The starting design was a nanobody (VHH) that sat with its three CDR loops against a DUF3775 domain-containing protein from Alphaproteobacteria.

Target sequence: MVLGEVLERLGDEAYAAETLVALEDLNLMVQVEAAGRPFGEDIGEYAAGASRRFAQIASDEDWLALMTALERADDAGTACLKHMLEWSLRHDAKSADEGCGGECTCERS

Starting nanobody: QLQLVESGGGLVQAGGSMRLSCAASRNILFFEWGWHRQAPGKQRELVAKIDVGGTDYADSVKGRFTISRDNTKNTVYLQMNSLKVEDTAVYYCAATAFRNMRTYWGQGTQVTVSS

Co-folded model of the target and the binder:
């Protein structure tokens, strides 16, 4: 399957969820569930959203990293989704840090 | 923007071979590349695709046509072997950018297979 087809299909929440399950990566699954929870998103909704956000805002460096990862992958679909989810989780964490200004840990009971 | 220049078309006898080329004005890594063809009175159809993820072919050309790329020359090729009269068409190079899914088309090159 060419990457262009993978990118189109990952916009579908059911396909994204199936692809995420096929990765068999429990740590990633837990992180995706946690990242989606504040927005009321299940794993498929978060995963499809991650692919859309990557397409819209990822840098040239991010795209090059994806292309490099895919050259070594056995399955373009699962490798593509894994890369985009890891990117999305990092991007979400960066946004939260900017909004917090380092004060998220300042209060102890 | 992206400019595509096709070459290599012409007249060939059935059973013969021909190679089409599509030269791009910039780096080809961030695109899905395709060859399409349109026979007289028919709709344009996909022949082959290539990108970093792999290749895909229409059933009618599998085993006879091979798509390839040369990143150093920013060029995509279509090697056509065992040509049949039904392969007669205008062949178009297409590139779809991953970032925005916009497709750029070449002008087309005529391939005529004589019996």
């Amino acid at each position: 399957m060419v990457l262009g087809e993978v990118l189109e299909r990952l916009g579908d929440e059911a396909y994204a969820a199936e692809t995420l399950v096929a990765l068999e990566d429990l740590n990633l699954m837990v992180q995706v569930e946690a990242a989606g929870r504040p927005f009321g998103e299940d794993i498929g909704e978060y995963a499809a959203g991650a692919s859309r956000r990557f397409a819209q805002i990822a840098s040239d460096e991010d795209w090059l990293a994806l292309m490099t990862a895919l050259e070594r992958a056995d399955d373009a679909g699962t490798a593509c989704l894994k890369h985009m989810l890891e990117w999305s989780l990092r991007h979400d964490a960066k946004s939260a840090d900017e909004g917090c200004g380092g004060e998220c840990t300042c209060e102890r009971s | 923007q992206l400019q595509l220049v096709e070459s290599g078309g012409g007249l060939v006898q059935a059973g013969g071979s021909m190679r089409l080329s599509c030269a791009a004005s910039r780096n080809i890594l961030f695109f899905e590349w395709g060859w399409h063809r349109q026979a007289p009175g028919k709709q344009r159809e996909l022949v082959a695709k290539i990108d970093v993820g792999g290749t895909d072919y229409a059933d009618s050309v599998k085993g006879r046509f091979t798509i390839s790329r040369d990143n150093t020359k920013n060029t995509v090729y279509l090697q056509m072997n065992s040509l049949k009269v039904e392969d007669t068409a205008v062949y178009y190079c297409a590139a779809t950018a991953f970032r925005n899914m916009r497709t750029y088309w070449g002008q087309g090159t005529q391939v005529t297979v004589s019996s």

All structures and binding outcomes described here were predicted computationally, and none was measured. Residues are numbered sequentially along each chain, without an antibody numbering scheme.

CDR2 lay along the target's N-terminus. Its K49 rested on target V2, D51 hydrogen-bonded to the backbone of target L3 and G4, and V52 met target L3, M67 and E71, while D56 sat near the like-charged target E5. In CDR1, L29 and F30 covered target M67, with F30 also reaching target W63. In CDR3, F98 spanned the target helices bearing L7 and W63, and R99 formed a salt bridge with target D60. This design was the initial baseline, and each design was compared with the baseline from which it was made.

The T55A/D56E design ranked lower than the baseline. In CDR2, T55 had only grazed target V2, and glutamate at position 56 preserved the negative charge that had faced target E5. Continued repulsion was a possible cause, but the complex could not be modelled with confidence.

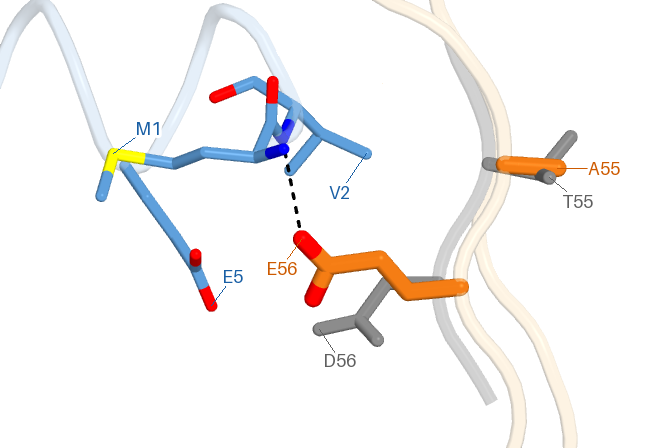
Binder changes T55A/D56E beside target M1, V2 and E5, with old side chains in gray, new ones in orange and target residues in blue. Dashes in these pictures mark polar contacts in a single prediction; the text counts only contacts that most of the models share.

With G53L/D56V, predicted affinity increased greatly. Glycine had offered CDR2 little contact at position 53, whereas leucine packed against target M1, V2, L3 and A76. Valine removed the charge near target E5 and settled on target M1 and V2, and binder F30 gained contact with target D60. Added nonpolar burial and relief of repulsion may both have contributed, and the pair was carried into the new baseline.

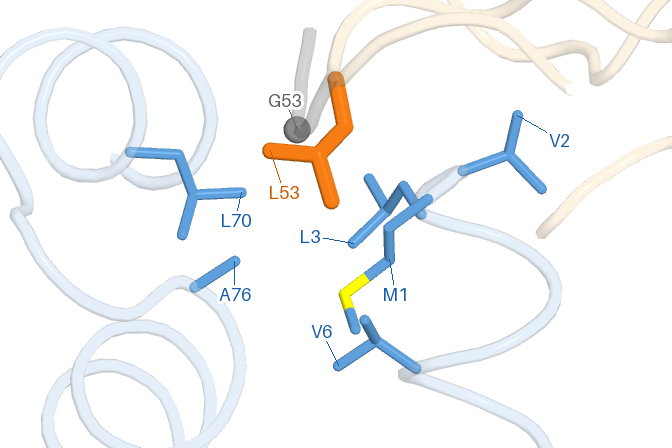
Binder change G53L among target M1, V2, L3, V6, L70 and A76.

T55M/F98H was predicted to diminish binding. The backbone hydrogen bond between binder position 55 and target M1, present in the baseline, disappeared. In CDR3, the smaller, more polar histidine still touched target L3, L7 and W63 but no longer G4 or M67, and binder L29 also lost its contact with target M67. Either change could have loosened the fit.

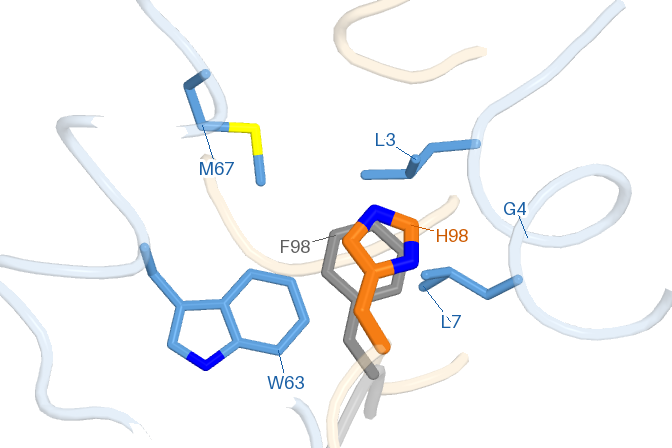
Binder change F98H with target L3, G4, L7, W63 and M67.

The modelled interaction became much weaker with I50L/L53S, both in CDR2, and no reliable arrangement emerged. Binder I50 had scarcely reached target V2, so the likelier cause was the exchange of a well-packed leucine for a small, polar serine.

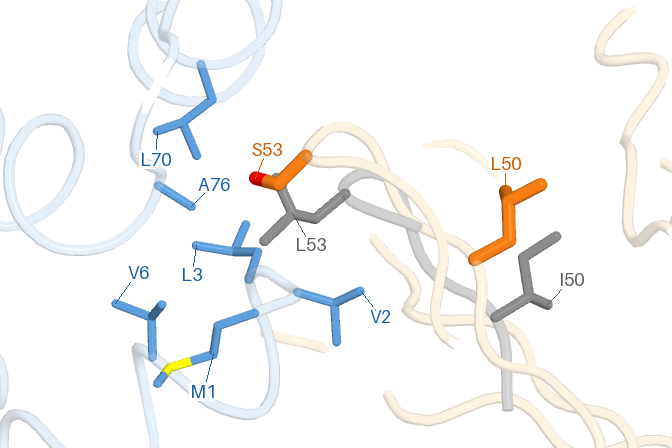
Binder changes I50L/L53S near target M1, V2, L3 and A76.

I50V/L53Q ranked far below the baseline, and its placement on the target was uncertain. Glutamine is long enough to stand in for leucine, but its amide was probably a poor match for the nonpolar patch around target L3 and A76. An effect of shortening binder I50 could not be excluded.

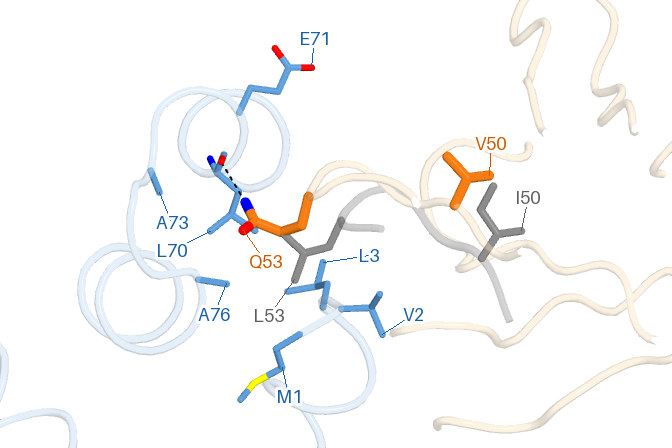
Binder changes I50V/L53Q with target M1, V2, L3, L70, E71 and A76.

On its own, F98I sharply decreased predicted affinity. The CDR3 phenylalanine had contacted target L3, G4 and L7 on one helix and W63 and M67 on another, and without it no confident complex was obtained. Because isoleucine is also hydrophobic, the result suggested that this site needed the breadth and flat shape of the ring.

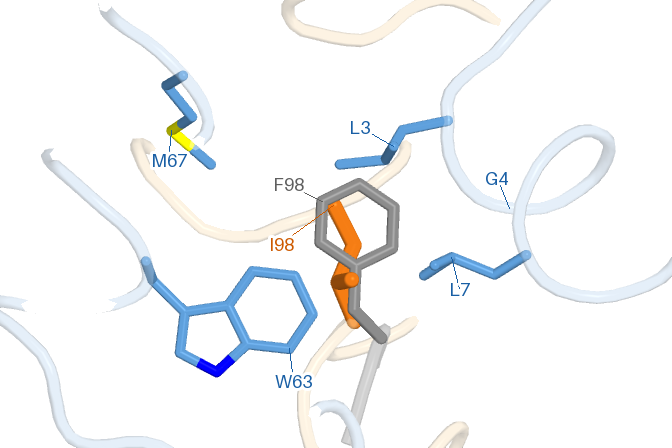
Binder change F98I amid target L3, G4, L7, W63 and M67.

For K49Y/L53I, the modelled interaction got weaker. Isoleucine retained leucine's partners and added target L70, but tyrosine gave up the salt bridge that binder K49 made with target E5 and only brushed target V2. Elsewhere, binder E32 gained contact with target V2 and a hydrogen bond to the G4 backbone, and binder V52 reached target E71, while binder L29 and F98 lost target M67 and G4, respectively. The broken charge pair was a plausible cause, although it was not tested alone.

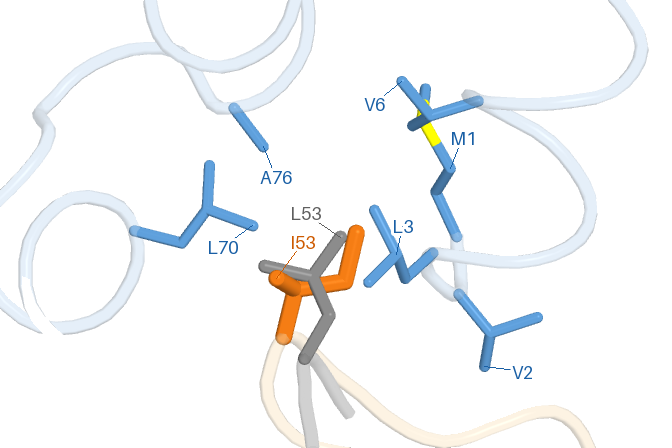
Binder change L53I beside target M1, V2, L3, V6, L70 and A76.

F30M/L53N was predicted to diminish binding severely and gave no dependable binding geometry. The CDR1 ring had lain across target D60, W63, L64 and M67, while the CDR2 leucine had covered the target's N-terminal residues. A flexible methionine and a polar asparagine may thus have disturbed two largely nonpolar contacts at once.

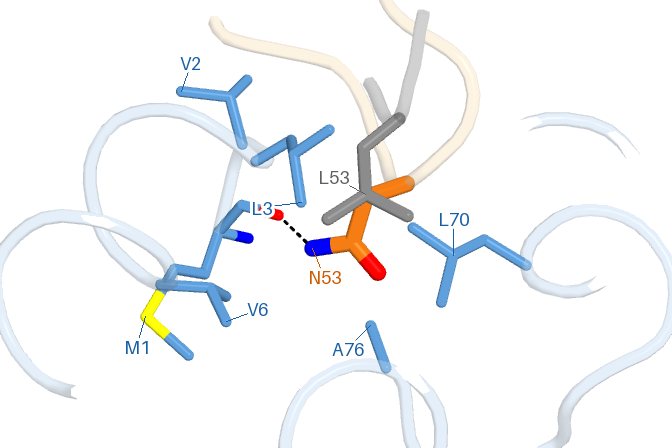
Binder change L53N near target M1, V2, L3 and A76.

The single CDR3 change R99Y ranked far lower. Arginine had paired with target D60 and hydrogen-bonded to the backbone of target A58. Neutral tyrosine cannot form that salt bridge, which may explain why the nanobody could no longer be placed with confidence.

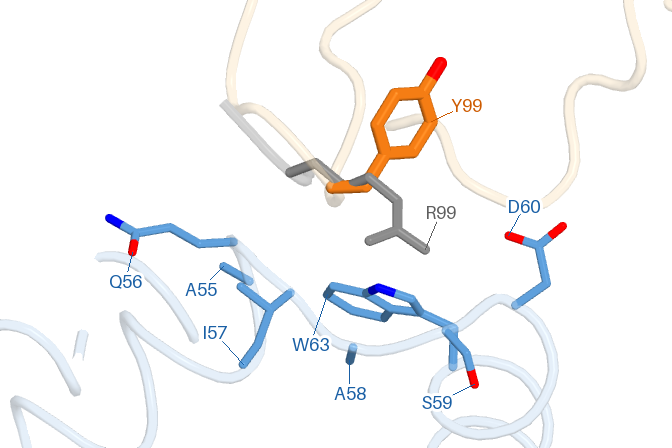
Binder change R99Y alongside target A55, A58, D60 and W63.

Predicted affinity fell steeply with E32R/L53F, leaving no trustworthy model of the complex. In CDR1, E32 had only skirted target V2, G4 and E5, and arginine both reversed its charge and added bulk. Phenylalanine kept position 53 nonpolar but may have been too large for the space leucine occupied. The two effects could not be separated.

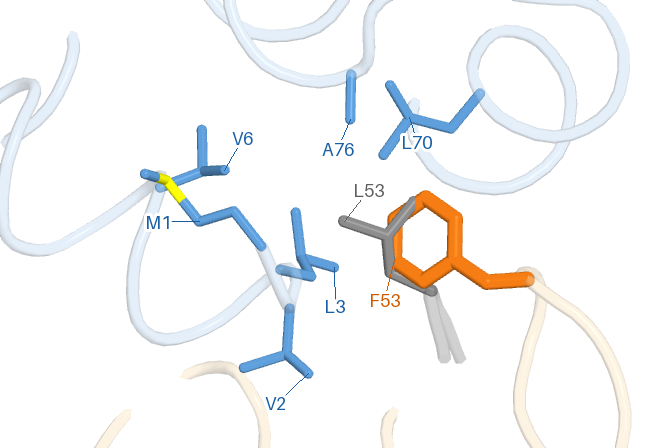
Binder change L53F with target M1, V2, L3, V6, L70 and A76.

E32H/V56K made the modelled interaction much weaker. Histidine packed against target V2 and lysine formed a salt bridge with target E5, but valine's contacts with target M1 and V2 were lost. An exposed charge pair competes with water and may have been poor compensation for that packing, though the histidine could also have been responsible.

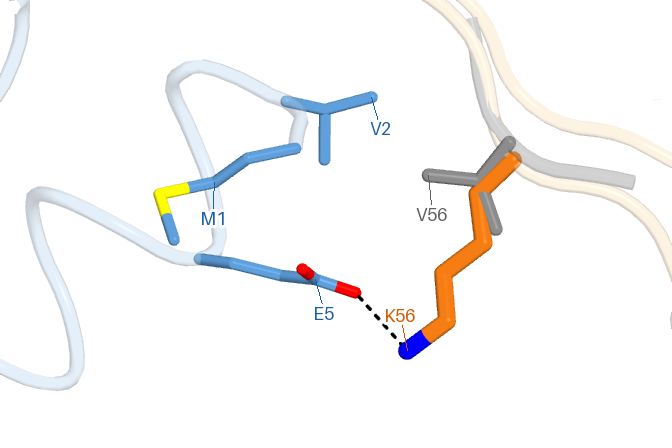
Binder change V56K next to target M1, V2 and E5.

M101F was predicted to boost binding. The CDR3 methionine had made no lasting contact, whereas phenylalanine lay against target L7 and E8. Its rigid ring appeared to extend the interface along the helix already touched by binder F98. The change joined G53L/D56V in the baseline.

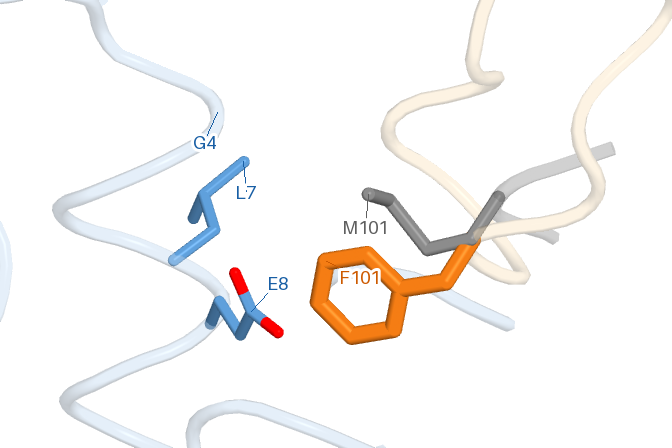
Binder change M101F beside target G4, L7 and E8.

With D51Y, predicted affinity decreased greatly and the binding mode became uncertain. The CDR2 aspartate had nestled against target V2 and L3 while hydrogen-bonding to the backbone of target L3 and G4. A short carboxylate suits the exposed backbone NH groups at the start of a helix, and a bulky tyrosine was unlikely to reproduce that arrangement.

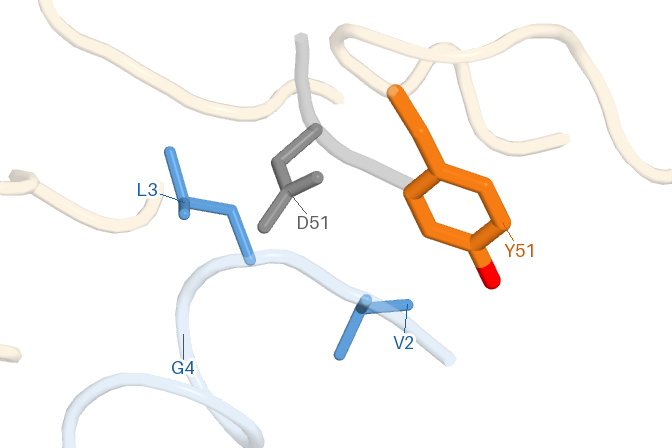
Binder change D51Y with target V2, L3 and G4.

The F30N/L53F design ranked far lower and yielded no reliable structure of the complex. Asparagine removed the CDR1 ring that had covered target W63 and M67, and phenylalanine again replaced the CDR2 leucine. Both designs carrying L53F had now fared poorly, consistent with crowding, but each included another potentially harmful change.

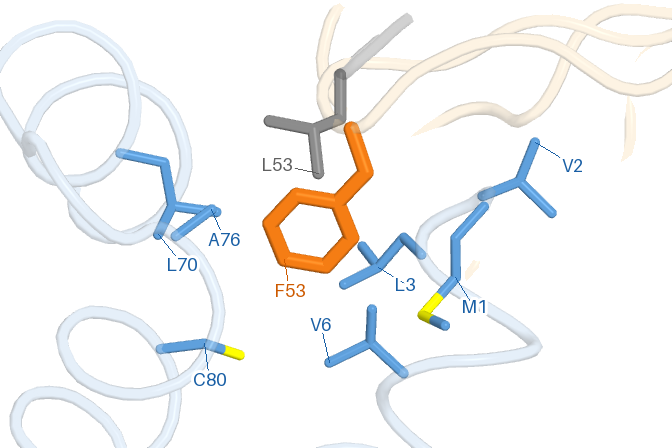
Binder change L53F among target M1, V2, L3, L70, A76 and C80.

A large decrease in predicted affinity followed I50F/L53V. Phenylalanine at position 50 remained marginal to target V2, and the shorter valine kept target V2, L3 and A76 but lost M1. Binder V52, V56 and F98 also lost contact with target L3, V2 and G4, respectively, suggesting that the loosening spread beyond the altered residues.

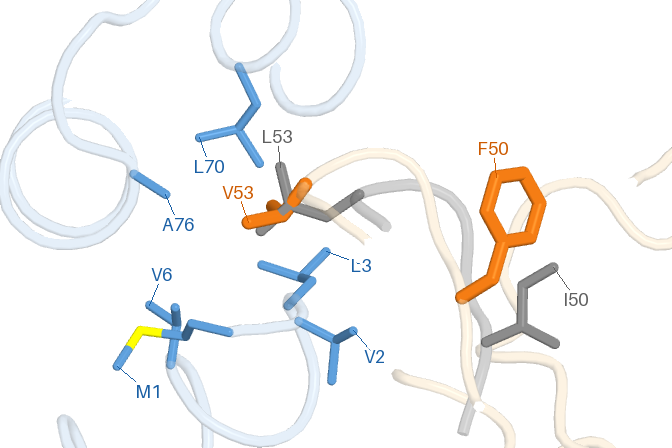
Binder changes I50F/L53V near target M1, V2, L3 and A76.

The modelled interaction got stronger with I28L/W33T, which was carried into the baseline. Neither CDR1 position held a persistent contact with the target before or after, although binder K49 gained packing against target E5. The contacts did not readily explain the improvement, and an indirect effect on loop shape remained conjecture.

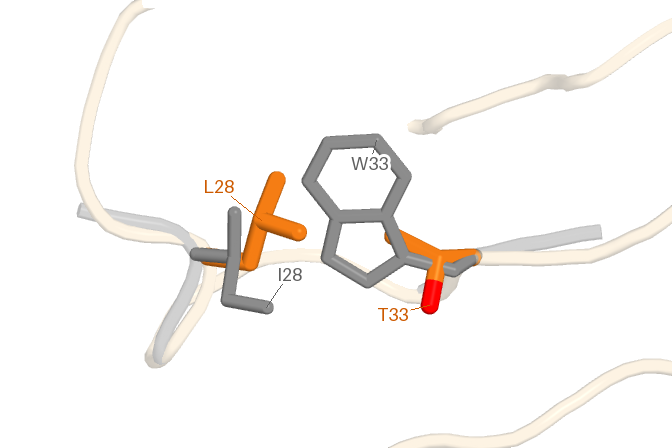
Binder changes I28L/W33T, with no target residue close enough to be drawn.

E32D/D51R ranked far below this baseline and could not be positioned reliably. Binder E32, which by now lay against target V2 and G4, was shortened. Arginine at position 51 replaced a compact hydrogen-bond acceptor with a long, positive donor, presumably ill suited to the start of the target helix. That reading agreed with D51Y, without ruling out a cost from E32D.

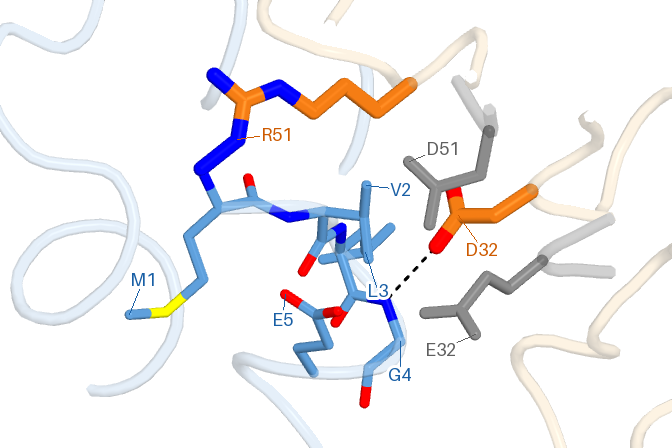
Binder changes E32D/D51R along target M1, V2, L3, G4 and E5.

F30M/F101T was predicted to diminish binding substantially. Methionine in CDR1 touched target W63 and L64 but gave up D60 and M67, and threonine in CDR3 no longer engaged target L7 and E8. Binder L53 gained target V6 and L70, but binder E32 lost its packing against target V2 and G4, as did binder K49 against target E5. Removing the two aromatic rings apparently outweighed the added contacts.

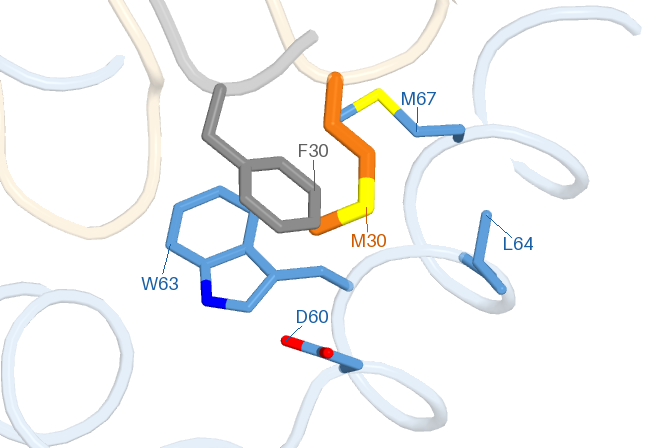
Binder change F30M with target D60, W63, L64 and M67.

The best design overall carried I28L/W33T/G53L/D56V/M101F. It ranked far higher than the starting nanobody, and its interface was predicted with confidence.

Final nanobody: QLQLVESGGGLVQAGGSMRLSCAASRNLLFFETGWHRQAPGKQRELVAKIDVLGTVYADSVKGRFTISRDNTKNTVYLQMNSLKVEDTAVYYCAATAFRNFRTYWGQGTQVTVSS

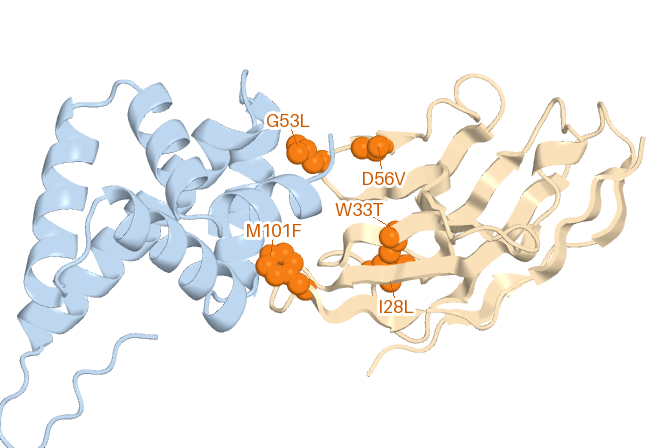
The whole final complex, with the target in pale blue, the binder in pale orange and the side chains that differ from the start as orange spheres.

Taken together, the predictions favored a binder that covered the target's nonpolar N-terminus and the neighboring helical surface around W63 and M67. In CDR2, this meant aliphatic side chains, with leucine at position 53 and valine at 56, although these were introduced together. Phenylalanine was preferred at binder positions 98 and 101, each supported by a single change, and at 30, where the evidence came only from paired changes. The favored polar anchors were binder D51 against the backbone of target L3 and G4, binder R99 opposite target D60 and, less certainly, binder K49 opposite target E5.

The predictions disfavored removing those rings, placing a bulky residue at binder position 51, or giving up the arginine at 99. Designs with a polar, smaller or aromatic residue at 53, or with either charge at 56, also ranked lower, always alongside a second change. The modelled target was best served by closely fitted nonpolar side chains around a few well-placed hydrogen bonds and salt bridges.